# Designing a minibinder against C-type lectin domain family 12 member A

C-type lectin domain family 12 member A is an inhibitory receptor of myeloid cells, represented here by a sequence from Boreoeutheria.

Target sequence: MSEEVTYADLKFQDSSETKNIQEFDQVGVKEHKCKPCPEKWEWHEDSCYGEFEKSETWQQSDSTCSAHNASLVKIKNKSVLEFIKSKELYGYWLGLSPREDYKPGKELDETIISSDWFTGNTSDLNDVMYCGYIYYTYVYYGLCTSRKNVICEKLANPVKIESILMNKEPSERL

The site is a tyrosine-rich set of strands bordered by loops. Its designed partner is a 66-residue minibinder.

Starting binder: MITDVDISRDKDTGAYYAKLTMDDGDVSFLPRPFPATEDEIREIYAMARAGDPDLHAFLYELAARQ

Co-folded model of the target and the binder:
């Protein structure tokens, strides 16, 4: 199983599944894991979310997520917003585009569901830029050199329907 | 917790910007300008002085107007 999109894996009953799980042994390729996400990452819709309680600048946080083949969380719709609010995060960097000014012009929409999500390189960030973070249910901007915790997102692995339906008898199918 | 605020007004639009000091000393900014009456501005300062935890929600409600 490739770890680049790996879920924490795989084996159960009528209960949930912290799947790690080669122990059902007769691995058909297809039963290859009913784990959309790595261990300790939380699955929501098409994505996995991983939290790291660290003390990092925004740029360091971006690098941390990249090291896990992920990126800082983008709250691109209401479903993601409600999911993130439910986690009650206090001081976690978000994937909002850094700003050079904390007082943007009247046309800039800075709500949580803004489409201003960062897609560039961080190599040119400077000390006076401002980065977005979540505090409980509120989004604020702070200096990008401040230190906060990290939450990352990445696409979940496809899930095979047979794996979901089963608490694994040894014969798996797909 | 918010321990201090600094509210400034854009003379051209009449909208306000909020700079917040958190209890760990970090400075934060409300992500967008917001409308407010002078009484609401006074209430923001009073809530900050009192350490009122509802100030976050109050600021966010103001920012959600329009």
């Amino acid at each position: 199983m490739s770890e680049e999109v790996t879920y924490a894996d795989l084996k159960f009953q009528d209960s949930s599944e912290t799947k790690n799980i080669q122990e059902f042994d007769q691995v058909g390729v297809k039963e290859h894991k009913c784990k959309p996400c790595p261990e300790k990452w939380e699955w929501h819709e098409d994505s996995c979310y991983g939290e790291f309680e660290k003390s990092e600048t925004w740029q360091q946080s971006d690098s941390t997520c990249s090291a896990h083949n992920a990126s800082l969380v983008k709250i691109k719709n209401k479903s993601v917003l409600e999911f993130i609010k439910s986690k009650e995060l206090y001081g976690y960097w978000l994937g909002l585009s850094p700003r050079e000014d904390y007082k943007p012009g009247k046309e800039l929409d800075e709500t949580i569901i803004s489409s201003d999500w960062f897609t560039g390189n961080t190599s040119d960030l400077n000390d006076v830029m401002y980065c977005g973070y979540i505090y409980y249910t509120y989004v604020y901007y702070g200096l990008c050199t401040s230190r906060k915790n990290v939450i990352c997102e990445k696409l979940a692995n496809p899930v095979k329907i047979e794996s979901i339906l089963m608490n694994k008898e040894p014969s798996e199918r797909l | 917790m918010i321990t201090d605020v600094d509210i400034s007004r854009d003379k051209d639009t009449g909208a306000y910007y909020a700079k917040l000091t958190m209890d760990d000393g970090d400075v934060s900014f409300l992500p967008r300008p917001f409308p407010a009456t002078e009484d609401e501005i006074r209430e923001i300062y009073a809530m900050a002085r009192a350490g009122d935890p509802d100030l976050h929600a109050f600021l966010y409600e103001l920012a959600a107007r329009q």

The target's strands present Y130, Y133, Y135 and the stretch from Y138 to L143, while its loops supply Y102, K103, D109 and K148, among others. The binder meets them mainly with strands 2 and 3, the following loop and helix 2. Below, every residue numbered 99 or higher belongs to the target, and all others belong to the binder.

All structures and binding effects are computed rather than measured, and they may be mistaken. Each trial modifies the best design so far, called the parent.

## Trial 1: H56->I

H56, in helix 2, lies against the target's Y135, Y138 and Y140 and hydrogen-bonds to Y140. The H56->I variant is predicted to bind far worse than the parent, and no reliable complex emerges. Isoleucine offers neither a flat ring nor a polar side chain, which probably makes it a poor partner for these tyrosines.

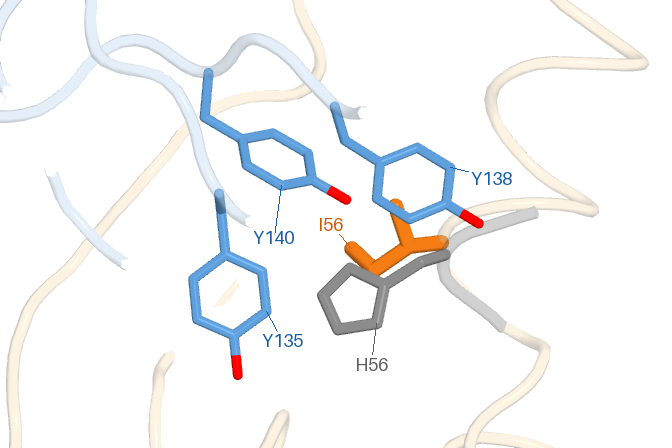
H56->I overlaid on the parent's pose near Y135, Y138 and Y140, with the old side chain gray, the new one orange and target residues blue. Throughout, dashed lines are the polar contacts of just the one model drawn; a bond that most other predictions lack is treated as absent in the text.

## Trial 2: S28->A and Y60->H

S28, in strand 3, touches Y133 and Y140 and hydrogen-bonds to Y133. Y60, in helix 2, rests on Y138 and hydrogen-bonds to the backbone of V139. Together, the substitutions push predicted binding upward, and the variant becomes the parent.

A28 keeps only the Y140 contact. H60 retains Y138 and now both touches and hydrogen-bonds to Y140. Elsewhere, F29 gains G142, while M1 loses its backbone bond to Y135 and L30 leaves Y140. A second histidine engaging Y140 may help, but neither substitution can be credited separately.

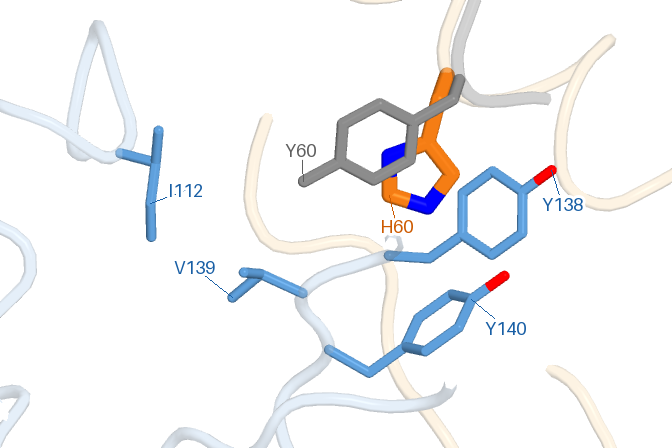
Y60->H beside the target's Y138, V139 and Y140.

## Trial 3: A28->G and R32->E

A28 sits against Y140, and R32, in the loop after strand 3, against E110. The computed verdict on this pair is strongly unfavorable, with no dependable placement of the binder. Glycine removes a packing methyl group and glutamate brings negative charge toward an acidic target loop, so either could contribute.

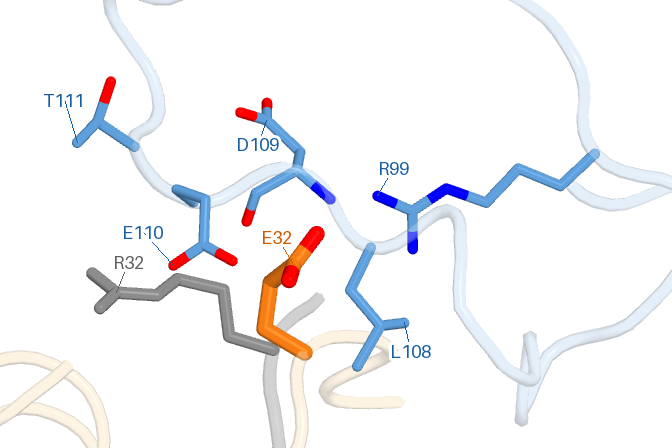
R32->E overlaid on the parent's pose near D109 and E110.

## Trial 4: A28->I

Here A28 alone changes, exchanging its small contact with Y140 for a branched side chain. After A28->I, the binder is expected to show a large loss in affinity, and its position becomes uncertain. There is probably too little room between strand 3 and the target's rings.

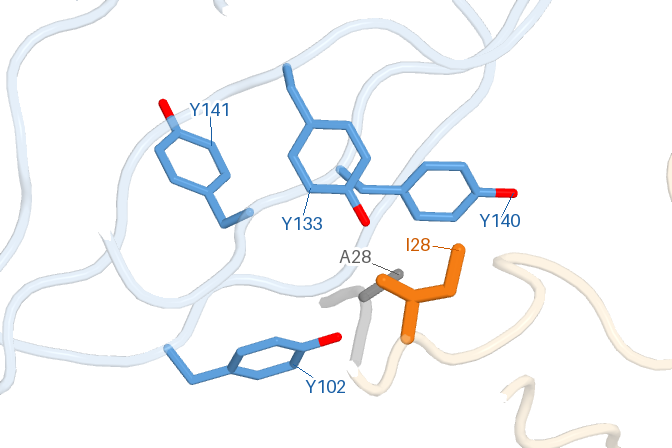
A28->I among the target's Y133, Y140 and Y141.

## Trial 5: Y17->W and D26->Y

Y17, in strand 2, contacts K103 and hydrogen-bonds to the backbone of P104. D26, in strand 3, forms a salt bridge with K148. Against the parent, the variant's predicted binding is much weaker, and no trustworthy arrangement is found. Losing the tyrosine hydroxyl, losing the charge pair or adding bulk could each be responsible.

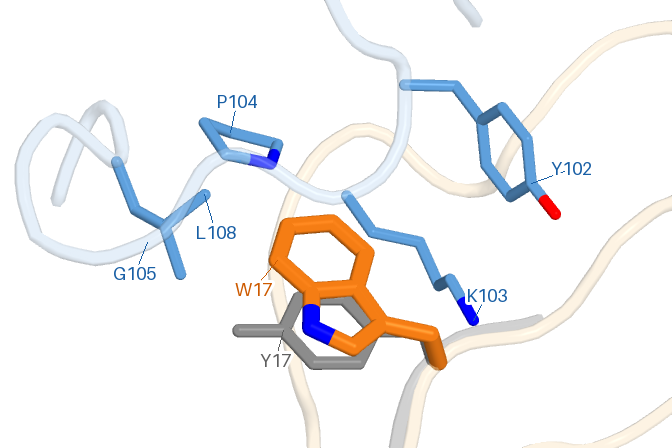
Y17->W overlaid on the parent's pose near K103 and P104.

## Trial 6: D26->L and P31->Y

D26 pairs with K148, while the loop residue P31 rests on V139 and Y141 and hydrogen-bonds to R99 through its backbone. These substitutions drive modelled binding sharply downward, leaving no convincing complex. Leucine cannot form the salt bridge and tyrosine may crowd the proline's niche, but their effects are not separated.

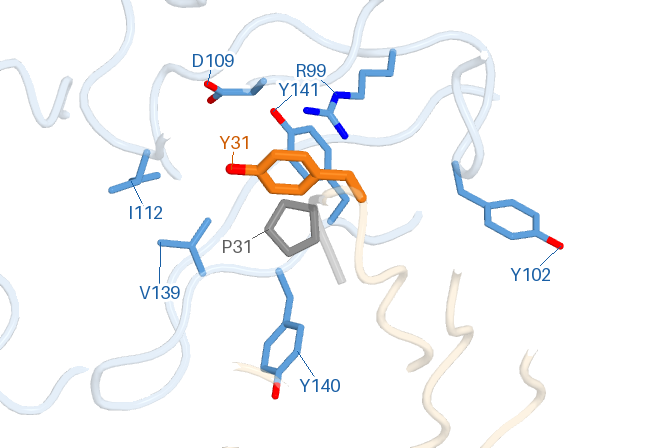
P31->Y overlaid on the parent's pose near R99, V139 and Y141.

## Trial 7: P31->F

P31, with its contacts to R99, V139 and Y141, now changes alone. For P31->F, the predicted verdict is heavily unfavorable, and the binder has no well-defined position. Together with the previous trial, this suggests that an aromatic ring is too large here.

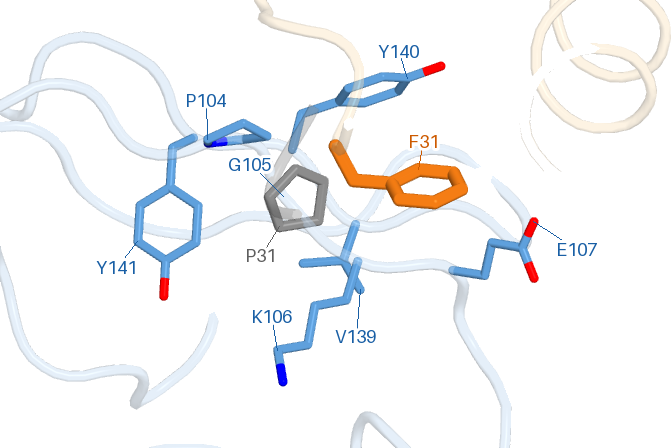
P31->F beside the target's V139, Y140 and Y141.

## Trial 8: P33->L and H56->E

The loop residue P33 has no persistent target contact, whereas H56 touches Y135, Y138 and Y140. After both substitutions, expected affinity falls far below the parent's.

L33 reaches P104. E56 keeps Y138 and the hydrogen bond to Y140 but no longer packs against Y135 or Y140. The binder's S8 also loses a hydrogen bond to K103, and F29 leaves G142. The hydrogen bond at position 56 may be insufficient without the ring, although P33->L could share the blame.

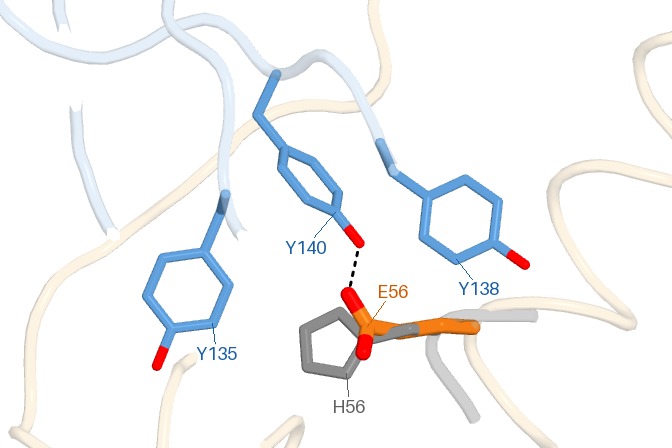
H56->E beside the target's Y135, Y138 and Y140.

## Trial 9: M22->Y and V27->E

M22, in strand 2, leans on Y135, and V27, in strand 3, only grazes Y133, Y141 and G142. The variant is predicted to bind far more weakly than the parent and yields no credible complex. A rigid ring may fit less well than flexible methionine, or the new charge may be poorly accommodated.

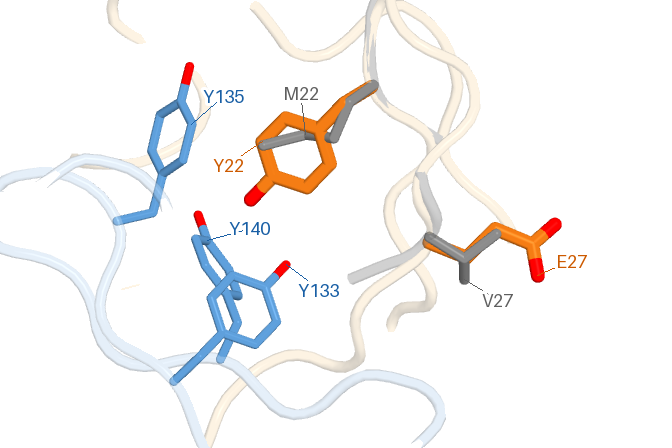
M22->Y and V27->E overlaid on the parent's pose near Y133, Y135 and Y140.

## Trial 10: F29->S

F29, in strand 3, nestles among Y102, Y130, Y141 and G142 and forms a backbone-to-backbone hydrogen bond with Y141. F29->S sends computed binding steeply downward, and the binder cannot be placed reliably. Serine could still make the backbone bond, so the missing aromatic packing is the likely cause.

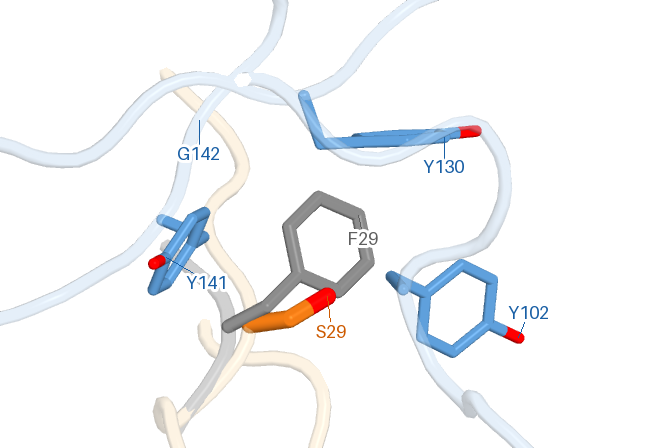
F29->S overlaid on the parent's pose near Y102, Y130, Y141 and G142.

## Trial 11: L20->A and A28->G

L20, in strand 2, and A28 both press on Y140. The predicted verdict is unfavorable, though less severely than in the preceding trial.

A20 has no lasting target contact, and G28 merely brushes Y133, Y140 and Y141. M22 shifts from Y135 to Y140, L30 returns to Y140, M1 regains its bond to Y135, and F29 loses G142. These adjustments apparently fail to replace the packing removed from Y140.

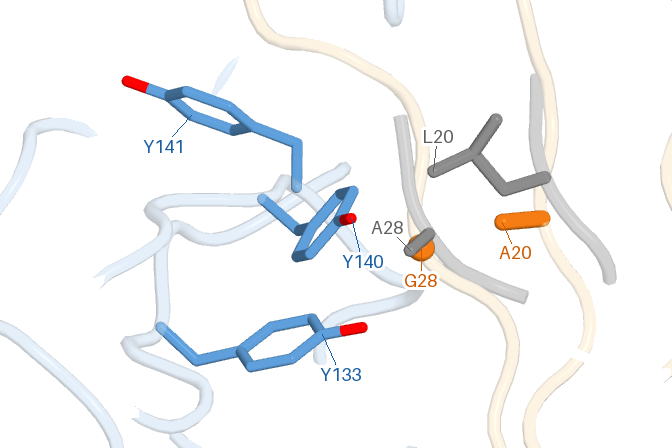
L20->A and A28->G near the target's Y133, Y140 and Y141.

## Trial 12: K11->E and A28->I

K11 lies in a loop without a regular target partner, while A28 touches Y140. After these substitutions, a large loss in affinity is expected, with no settled binding geometry. A28->I did the same alone, so little can be learned about K11->E.

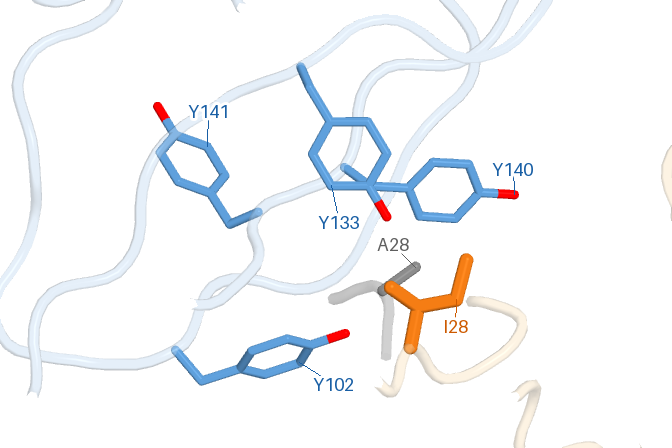
A28->I near the target's Y102, Y133, Y140 and Y141.

## Trial 13: P31->T

P31 contacts V139 and Y141 and bonds to R99. The P31->T variant's predicted binding is roughly equivalent to that of the parent, which is retained.

T31 packs against L108, V139, Y140 and Y141 but lacks the R99 bond. D26 gains a hydrogen bond to S146, while the contacts of S8 with K103 and F29 with G142 disappear. Threonine is close to proline in size, suggesting that compactness matters more here than the proline ring.

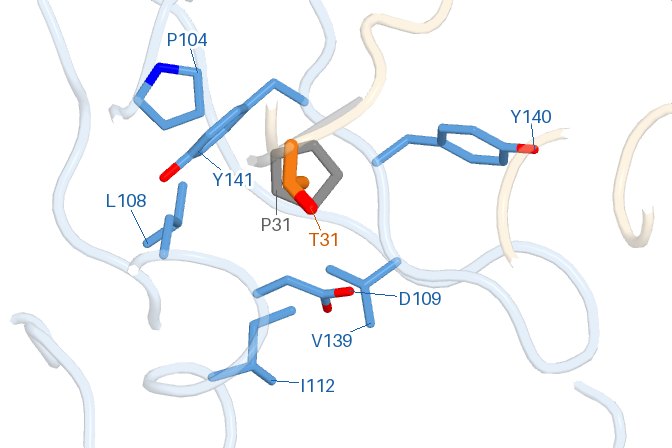
P31->T beside the target's L108, V139, Y140 and Y141.

## Trial 14: R32->E

R32, which lies against E110, now changes alone. R32->E pushes predicted binding far downward and leaves the complex poorly defined. Repulsion from the target's D109 and E110 is the likely explanation, and this substitution could by itself account for trial 3.

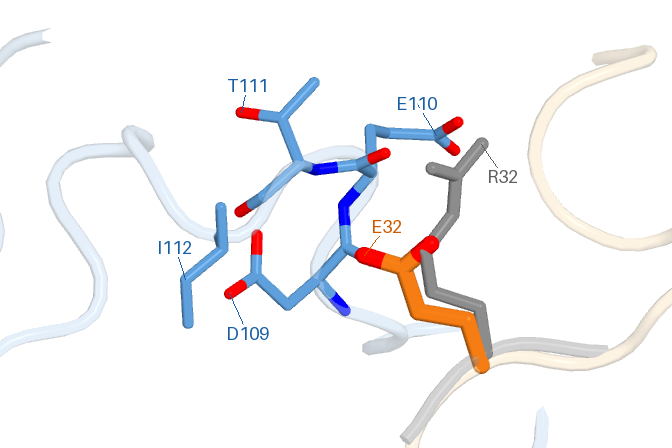
R32->E overlaid on the parent's pose near D109, E110 and T111.

## Trial 15: V27->P

V27 makes only glancing contact with Y133, Y141 and G142. For V27->P, the computed verdict is favorable, and the variant becomes the parent.

P27 packs against L143, and M1 recovers its backbone bond to Y135, although S8 loses its bond to K103. Proline probably helps by supplying a nonpolar contact and perhaps by stiffening strand 3.

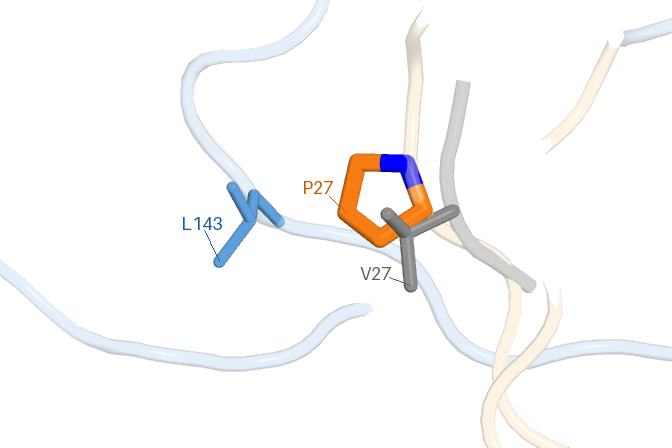
V27->P beside the target's L143.

## Trial 16: H56->E and H60->R

Both histidines touch Y138 and Y140 and hydrogen-bond to Y140, and H56 also reaches Y135. After their replacement, affinity is expected to drop greatly, and no reliable complex is obtained. Flexible charged side chains seem poor substitutes for these rings, though the effect of H60->R alone is unknown.

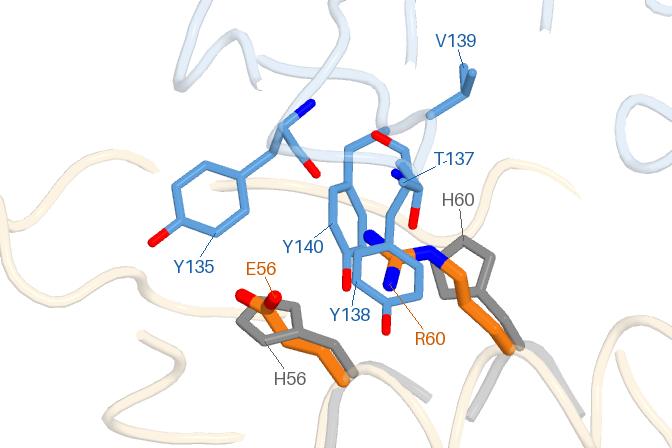
H56->E and H60->R overlaid on the parent's pose near Y135, Y138 and Y140.

## Trial 17: H56->Y

H56 again starts among Y135, Y138 and Y140. The H56->Y variant is predicted to bind far worse than the parent, with its placement uncertain. Tyrosine is aromatic and can hydrogen-bond, so its greater length is the probable difficulty. Taken with the isoleucine and glutamate variants, this points to a need for a small polar ring.

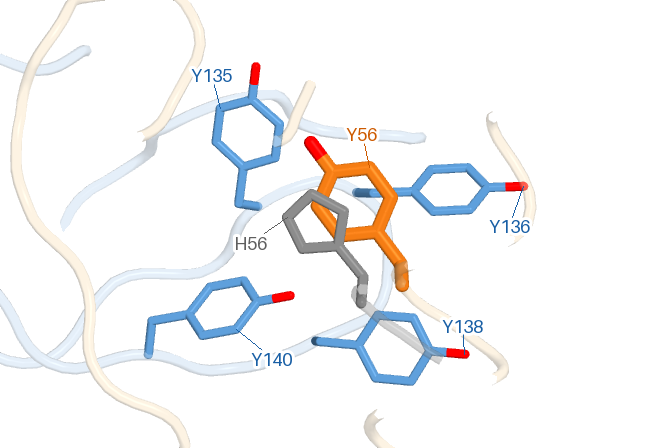
H56->Y overlaid on the parent's pose near Y135, Y138 and Y140.

## The resulting design

The best design, from trial 15, carries V27->P, S28->A and Y60->H. Its interface is modelled with confidence, and it is predicted to bind far better than the starting binder.

Final binder: MITDVDISRDKDTGAYYAKLTMDDGDPAFLPRPFPATEDEIREIYAMARAGDPDLHAFLHELAARQ

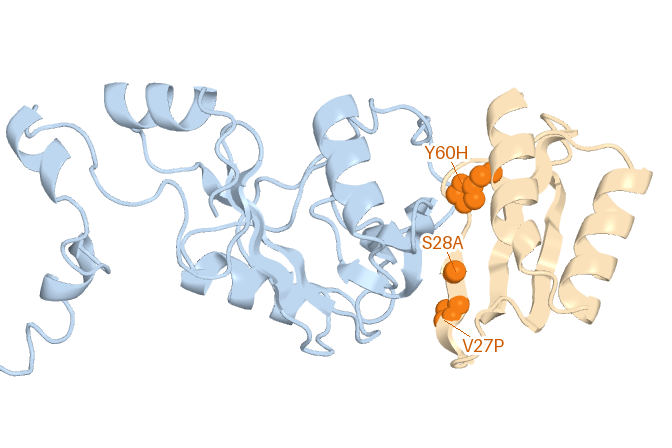
The final complex, with the target pale blue, the binder pale orange and side chains that differ from the start as orange spheres.

## What the target wants from a binder

The predictions favor close packing around the target's Y140, supplied by the binder's L20, A28, P31, H56 and H60. Histidine suits position 56 and, introduced together with A28, position 60, with both rings touching Y138 and hydrogen-bonding to Y140. Position 29 favors an aromatic side chain among Y102, Y130 and Y141, and position 27 a proline against L143. Positions 28 and 31 appear to need compact residues: alanine at the former, proline or threonine at the latter. Arginine suits position 32, forming a salt bridge with D109 in the final model.

The predictions argue against bulk at 28 or 31, serine at 29, negative charge at 32, isoleucine or tyrosine at 56, and trimming 20 and 28 together. Y17, M22 and D26 were changed only in pairs, so keeping them is prudent, but their individual importance is unresolved.